The binder, an antibody Fv, covers a largely helical surface of an HMA domain-containing protein from Corynebacterium. Two tyrosines lie there among several glutamates, and the adjoining loops offer a leucine, a serine and exposed backbone groups. All structures and outcomes here are computational predictions, and none has been checked by experiment.

Target sequence: MTKNYRFEGPTDTNSVDTLQAEVSQVLGTQGVDINAETKVMRVTGEGFTDEQIEYAVEYAGFSLIDA

Starting design: VH: QVQLVQSGAEVKKPGASVKVSCKASGYTFTDYLMHWVRQAPGQGLEWMGYINIKNGKGKYNEKFRGKATMTSDTSASTAYMELSSLRSDDTAVYYCARGSKSSRGIEYWGQGTTVTVSS VL: DIVMTQSPSTLSASVGDRVTITCKASQDVSYRLAWYQQKPGKAPKLLISDKNRLESGVPSRFSGSGSGTEFTLTISSLQPDDFATYFCQQDVVPHLTFGQGTKLEIK

Structure prediction before any mutation:
């Protein structure tokens, strides 16, 4: 399964790396691809939920748009 | 140095409301979630919810939806929790608390605010 | 919700003893488990995050282990300063939950 999430937040490399790390640790995720230019994050895996992704995103200092 | 300093103890009657403040210092206030946790006398810790300071939106433990309202004032680096329609079983210590980017735990806690509800 | 169940509820031990506190989760929490120490009238203090990561300034006599649904906090040689209540906490889902606590009393 693959889901796309739009986000807002810091644009520096360290912040985006933090977002990658936090989302990658959500149970059931197998791949996380962040495009900082389009502000879209693609999450691949099985058994993760939108609520779990949102929590990880917010924990990293970002926000999901219309999640 | 990260610090969370909470407002002082409150004594309220049933039916009243209370607003607890939590002033943050030593970090970029908008970069972290703020959790609220309560502890009734002689009881364990109970998570109430968190507020995302960047967007002002709260996520609540369903038990406290309609009872608690979490807000913030970014210009004052202060988070707030308001409890409405107080009952005697709302008597507890209320903590604000912030996680860490380097570990998965709640590293920083306010000193707690005791709210006592009695007739 | 993920229910966290600690055992024992109360533990009495002597200075120098090795003590172990157990935390069971109602479902898999992987490594997302933290331990806290709380003394009377004080806020909780984070001891261990990520099941076994000792927080800065915490004495090395504290250690954590386990995975999945079963976790332990161990104090290898109990000191007088360790008299407190201990809580586990999961961080897998947004509804964070704590164990009910274990009161450690010094004989």
């Amino acid at each position: 399964m693959t889901k796309n999430y739009r986000f807002e937040g810091p644009t520096d490399t360290n912040s985006v790396d933090t977002l990658q790390a936090e989302v990658s640790q959500v149970l059931g995720t197998q791949g996380v691809d962040i495009n900082a230019e389009t502000k879209v994050m693609r999450v691949t895996g099985e058994g993760f939920t939108d609520e779990q992704i949102e929590y990880a995103v917010e924990y990293a200092g970002f926000s999901l748009i219309d999640a | 140095q990260v610090q969370l300093v909470q407002s002082g103890a409150e004594v309220k009657k049933p039916g009243a409301s209370v607003k607890v403040s939590c002033k943050a210092s030593g970090y970029t206030f908008t970069d972290y979630l703020m959790h609220w946790v309560r502890q009734a006398p002689g009881q364990g810790l109970e998570w109430m919810g968190y507020i995302n300071i960047k967007n002002g939106k709260g996520k609540y433990n369903e038990k406290f939806r309609g009872k608690a309202t979490m807000t913030s004032d970014t210009s004052a680096s202060t988070a707030y929790m308001e409890l409405s329609s107080l009952r005697s079983d709302d008597t507890a210590v209320y903590y604000c608390a912030r996680g860490s980017k380097s570990s998965r735990g709640i590293e920083y806690w306010g000193q707690g605010t005791t709210v006592t509800v009695s007739s | 919700d993920i229910v966290m169940t600690q055992s024992p509820s109360t533990l009495s031990a002597s200075v120098g003893d090795r003590v172990t506190i157990t935390c069971k989760a109602s479902q898999d929490v992987s490594y997302r488990l933290a331990w806290y120490q709380q003394k009377p009238g004080k806020a909780p203090k984070l001891l261990i995050s990520d099941k076994n990561r000792l927080e800065s300034g915490v004495p090395s006599r504290f250690s954590g282990s386990g995975s999945g649904t079963e976790f332990t906090l161990t104090i290898s040689s109990l000191q007088p300063d360790d008299f407190a209540t201990y809580f586990c906490q999961q961080d897998v889902v947004p509804h964070l939950t704590f164990g009910q606590g274990t009161k450690l009393e010094i004989k």

Numbering is sequential along each chain. Binder residues carry the prefix VH or VL, and unprefixed residues belong to the target. At the start, VH Leu33, VH Tyr50, VL Pro94 and VL Leu96 surround Tyr55, while CDR-H2 hydrogen-bonds to Glu58 and Ser63, and CDR-H3 to Tyr59. VH Lys59 and VH Arg104 form salt bridges with Glu54 and Glu22, respectively, and CDR-L1 meets Gln25 and Leu27.

## Trial 1: VL D91V

With VL D91V, in CDR-L3, the modelled interface improves over the start. Aspartate and valine both only graze Tyr55, but VH Arg104 gains contacts with Tyr55 and Tyr59, and VH Tyr50 now packs against Glu58, while VL Pro94 leaves Glu51. Removing a carboxylate near an acidic surface may account for the gain. This variant becomes the working design.

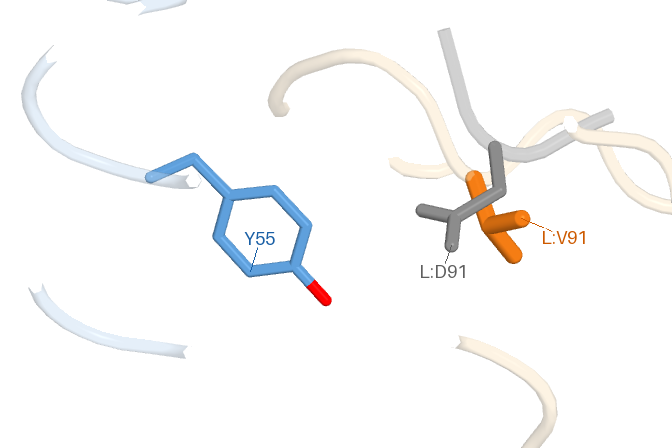
VL D91V beside Tyr55, with the old side chain in gray, the new one in orange and the target in blue. In every panel, a dashed line is a polar contact in that particular model; the text follows the consensus of the predictions, so the two can differ.

## Trial 2: VH Y50L

The CDR-H2 substitution VH Y50L ranks worse and is dropped. Tyrosine rests against Tyr55 and Glu58 and hydrogen-bonds to the latter. Leucine cannot be placed reliably, so its contacts are unknown, although it has neither the ring nor the hydroxyl for this double role.

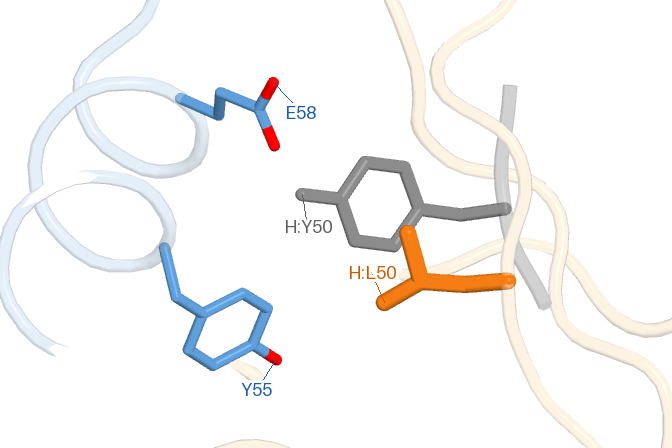
VH Y50L with Tyr55 and Glu58.

## Trial 3: VH G99Q

Predicted affinity is much higher with VH G99Q, which joins the working design. Glycine at this CDR-H3 position makes no stable target contact, whereas glutamine hydrogen-bonds to Tyr55 and lies against Tyr59. Engaging both tyrosines with one side chain appears to outweigh the loss of a backbone hydrogen bond between VH Arg104 and Tyr59.

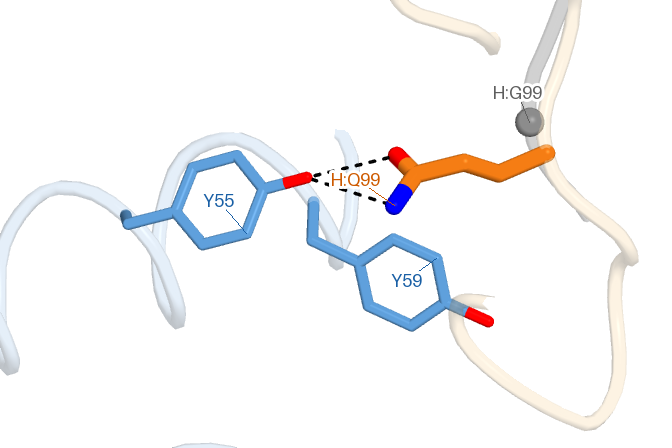
VH G99Q with Tyr55 and Tyr59.

## Trial 4: VL L96I

The modelled interface deteriorates sharply with VL L96I, so leucine stays in CDR-L3. Leucine packs against Tyr55, which isoleucine hardly reaches. VL Asp28 and VL Ser30 also lose Leu27, and VL Val93 loses Glu51. Since the two side chains are isomers, the likely cause is shape: isoleucine branches closer to the backbone.

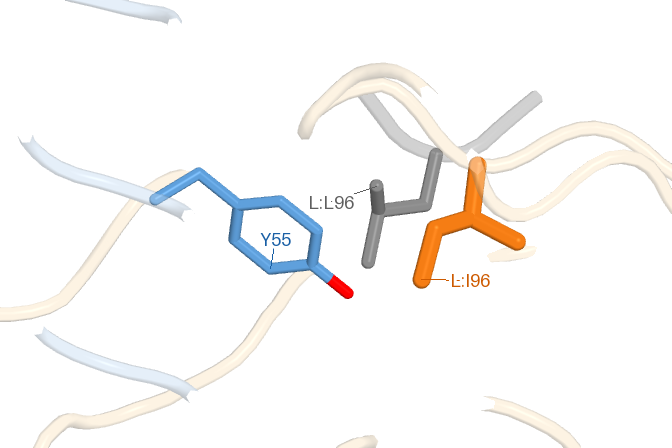
VL L96I next to Tyr55.

## Trial 5: VH K54F

VH K54F is expected to reduce affinity and is not kept. The CDR-H2 lysine lies against Pro10, while phenylalanine instead meets Glu8, Gly9 and Ser63. These offer little hydrophobic surface for a ring, and giving up a positive charge near an acidic target may add to the cost.

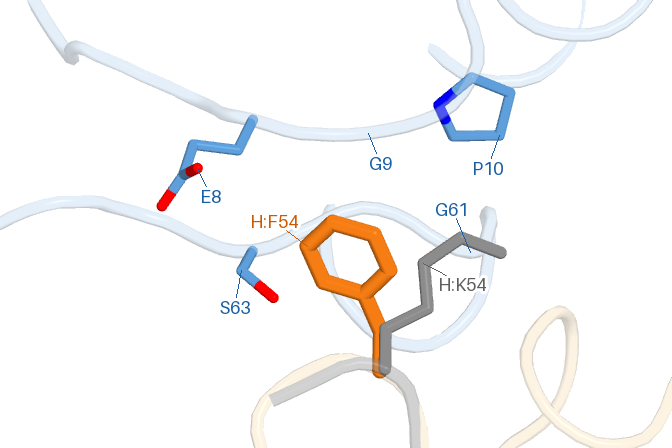
VH K54F with Glu8, Gly9, Pro10, Gly61 and Ser63.

## Trial 6: VH S103R

In CDR-H3, VH S103R ranks worse, leaving the working design unchanged. Arginine preserves the serine's backbone hydrogen bond to Tyr59, and VH Arg104 regains its own, but VH Gln99 loses its bond to Tyr55. The longer side chain forms no salt bridge and may unsettle the loop.

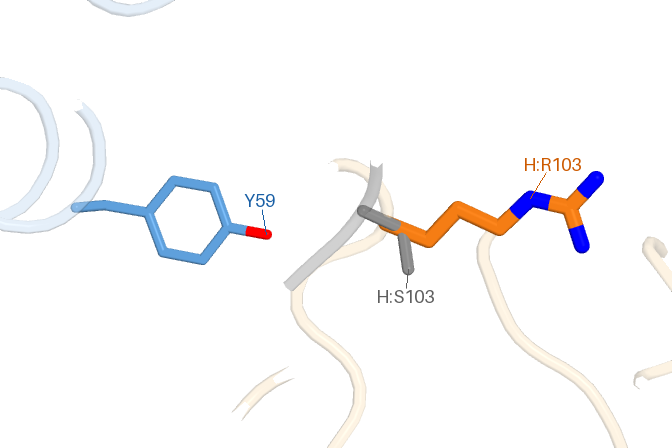
VH S103R beside Tyr59.

## Trial 7: VH N52K

Predicted affinity is lower with VH N52K, and asparagine is retained. From CDR-H2 it hydrogen-bonds to Glu58, Ser63 and the backbone of Phe62, whereas lysine merely rests against Glu58. Elsewhere, VL Val92 gains Gln52 and VL Ser30 loses Leu27. A complementary charge seems a poor substitute for well-placed hydrogen bonds.

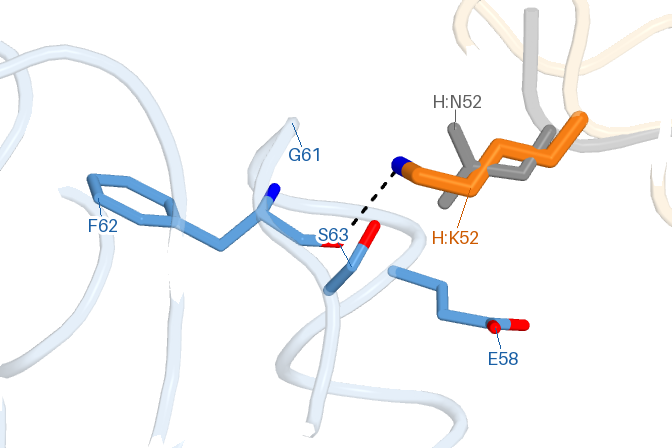
VH N52K with Glu58, Gly61, Phe62 and Ser63.

## Trial 8: VH L33F

VH L33F, in CDR-H1, ranks far worse and is discarded. In the working design leucine contacts Glu58, and phenylalanine extends this to Tyr55 and Tyr59. Despite some gains elsewhere, VH Tyr50 loses both its packing and its hydrogen bond with Glu58, and VH Ser103 its backbone bond to Tyr59. The larger ring probably crowds its neighbours out of position.

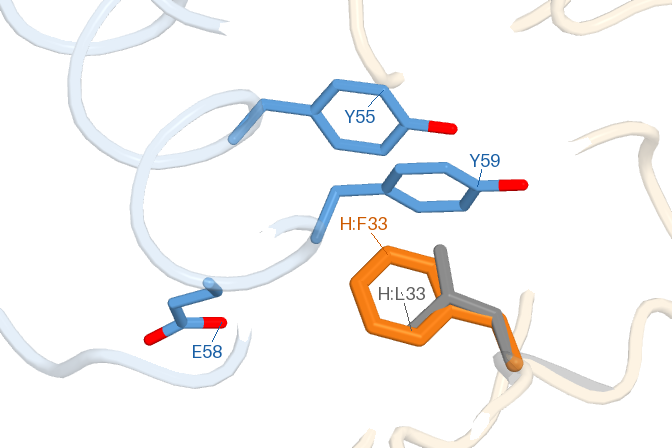
VH L33F with Tyr55, Glu58 and Tyr59, the old binder superimposed on the new pose.

## Trial 9: VL V93H

VL V93H leaves predicted affinity about the same and is not adopted. The CDR-L3 valine packs against Glu51 and Gln52, while histidine touches Leu27 and hydrogen-bonds to Gln52. Several VH contacts with Tyr59 appear, but VH Ser103, VL Ser30 and VL Pro94 lose contacts, so the changes plausibly cancel.

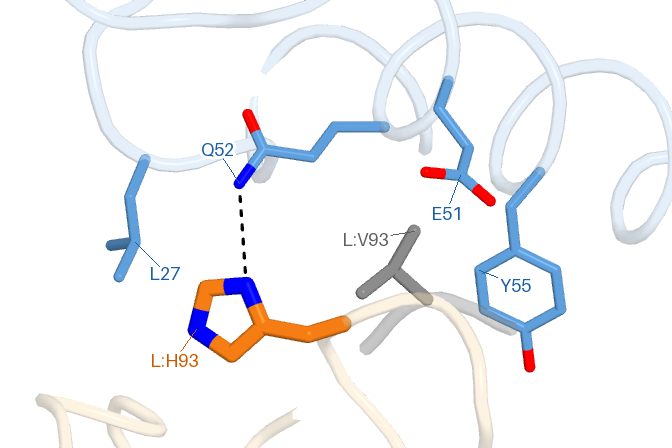
VL V93H with Leu27, Glu51, Gln52 and Tyr55.

## Trial 10: VL D28T

With VL D28T the modelled interface deteriorates, and the working design keeps its CDR-L1 aspartate. That residue lies against Leu27, whereas threonine has no lasting target contact. VL Ser30 also parts from Leu27 and VL Val93 from Glu51, while the CDR-H3 bonds to Tyr59 rearrange. This suggests a loosening along the VL edge of the site.

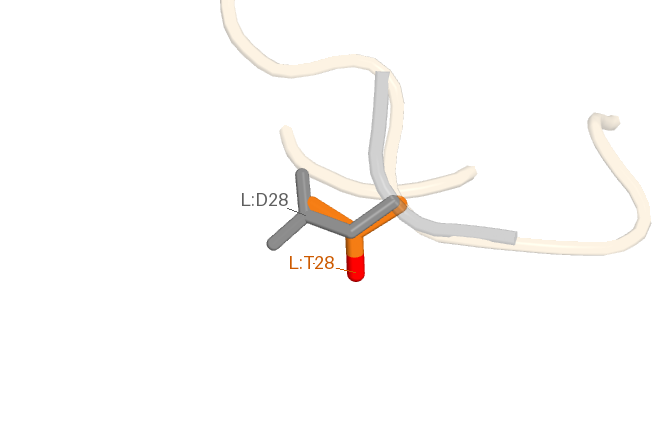
VL D28T with the old binder superimposed on the new pose and no target residue near enough to draw.

## Trial 11: VL V92Y

VL V92Y is expected to enhance affinity and is carried forward. Valine at this CDR-L3 position only brushes Gln52 and Tyr55. Tyrosine packs against Leu27 and Gln52 and hydrogen-bonds to the Leu27 backbone. Its ring and polar tip appear to span a gap that valine leaves open.

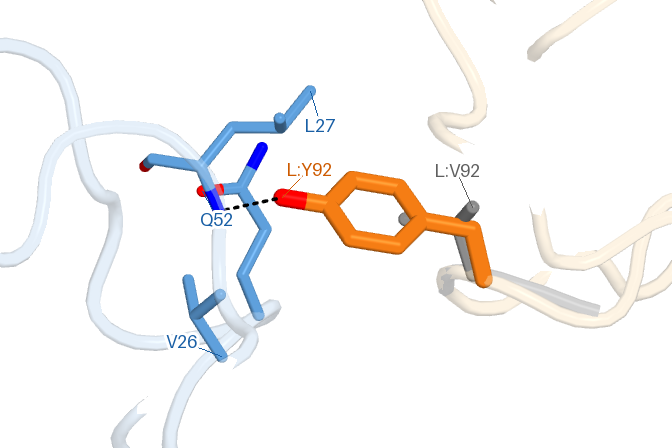
VL V92Y with Val26, Leu27 and Gln52.

## Trial 12: VL S30G

The ranking is essentially unchanged by VL S30G, so serine remains in CDR-L1. Glycine gives up most of the serine's contact with Leu27, while VL Tyr31 gains packing against Gln25. Either the serine contributes little or its neighbour compensates.

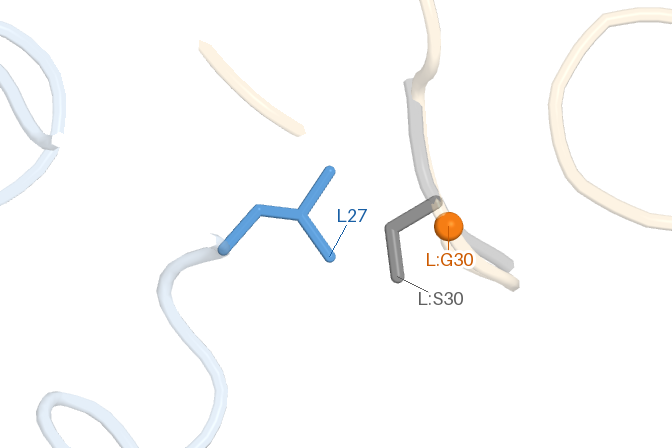
VL S30G next to Leu27.

## Trial 13: VH N52Y

VH N52Y lowers predicted affinity and is set aside. Tyrosine lies along Glu58, Gly61, Phe62 and Ser63 and bonds to the backbone of Gly61 and Phe62, and VH Lys54 also gains a bond to the Gly61 backbone. However, the asparagine's hydrogen bonds to Glu58 and Ser63 disappear, as they do with lysine. Those particular bonds seem to matter more than the extent of contact.

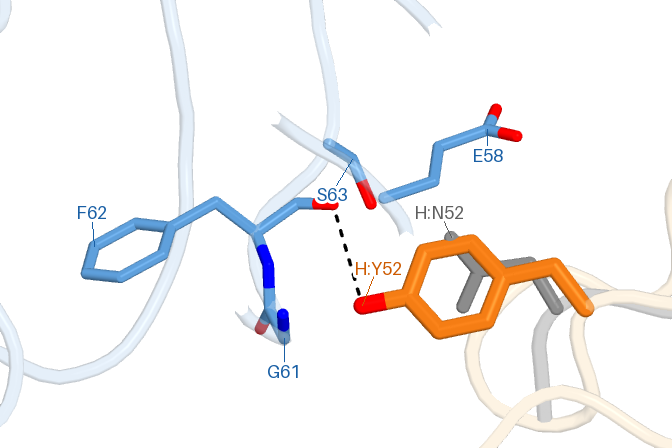
VH N52Y with Glu58, Gly61, Phe62 and Ser63.

## Trial 14: VL D28F

VL D28F ranks worse than the working design and is not retained. Phenylalanine contacts Leu27 as aspartate does, but VL Ser30 loses Leu27, and VL Tyr92 no longer packs against Leu27 or Gln52. The added ring may compete with them for the same small patch.

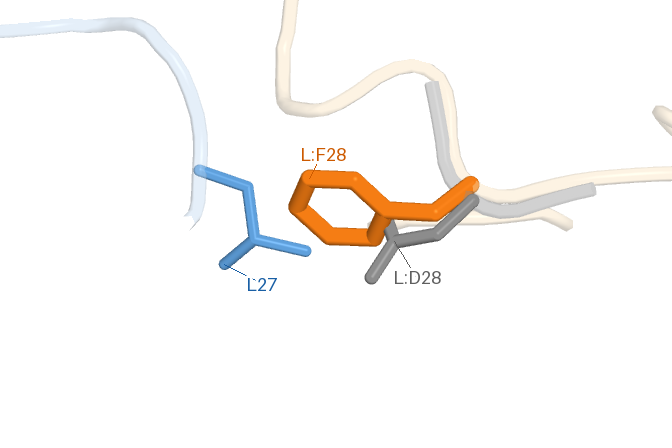
VL D28F beside Leu27.

## Trial 15: VL Y92L

Predicted affinity is far lower with VL Y92L, so tyrosine stays. Leucine, like the earlier valine, only skims Gln52 and Tyr55. The tyrosine's packing and its bond to the Leu27 backbone are lost, and VL Asp28 also leaves Leu27. Hydrophobicity alone therefore seems insufficient here.

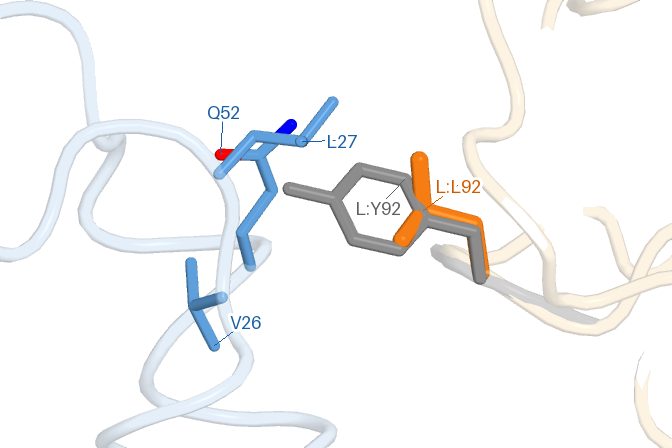
VL Y92L with Val26, Leu27 and Gln52.

## The final design and the target's preferences

The best design of the series is VL D91V + VH G99Q + VL V92Y. It ranks far better than the start, and its interface is predicted with confidence.

Final design: VH: QVQLVQSGAEVKKPGASVKVSCKASGYTFTDYLMHWVRQAPGQGLEWMGYINIKNGKGKYNEKFRGKATMTSDTSASTAYMELSSLRSDDTAVYYCARQSKSSRGIEYWGQGTTVTVSS VL: DIVMTQSPSTLSASVGDRVTITCKASQDVSYRLAWYQQKPGKAPKLLISDKNRLESGVPSRFSGSGSGTEFTLTISSLQPDDFATYFCQQVYVPHLTFGQGTKLEIK

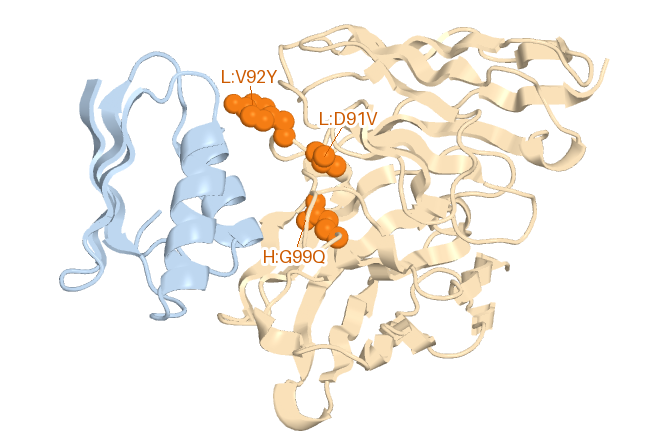
The whole final complex, with the target in pale blue, the binder in pale orange and the side chains that differ from the start as orange spheres.

The predictions favor a binder built around Tyr55 and Tyr59. Glutamine at VH 99 reaches both, leucine at VL 96 fits against Tyr55, and valine is preferred to aspartate nearby at VL 91. Glu58 is best served by hydrogen bonds from VH Tyr50 and VH Asn52, the latter also bonding to Ser63. On the VL side, tyrosine at position 92 combines packing with a hydrogen bond at Leu27. VH Lys59, VH Arg104 and VL Arg32 supply salt bridges to the glutamates, although no trial tests them.

The predictions disfavor aromatic bulk at VH 33, VH 52, VH 54 and VL 28, new positive charges at VH 52 and VH 103, and leucine in place of the tyrosines at VH 50 and VL 92. Isoleucine at VL 96 and threonine at VL 28 also rank worse, while VL 30 and VL 93 tolerate the substitutions tried. Overall, the models reward a larger side chain where the old one makes little contact and the new one adds both packing and a hydrogen bond.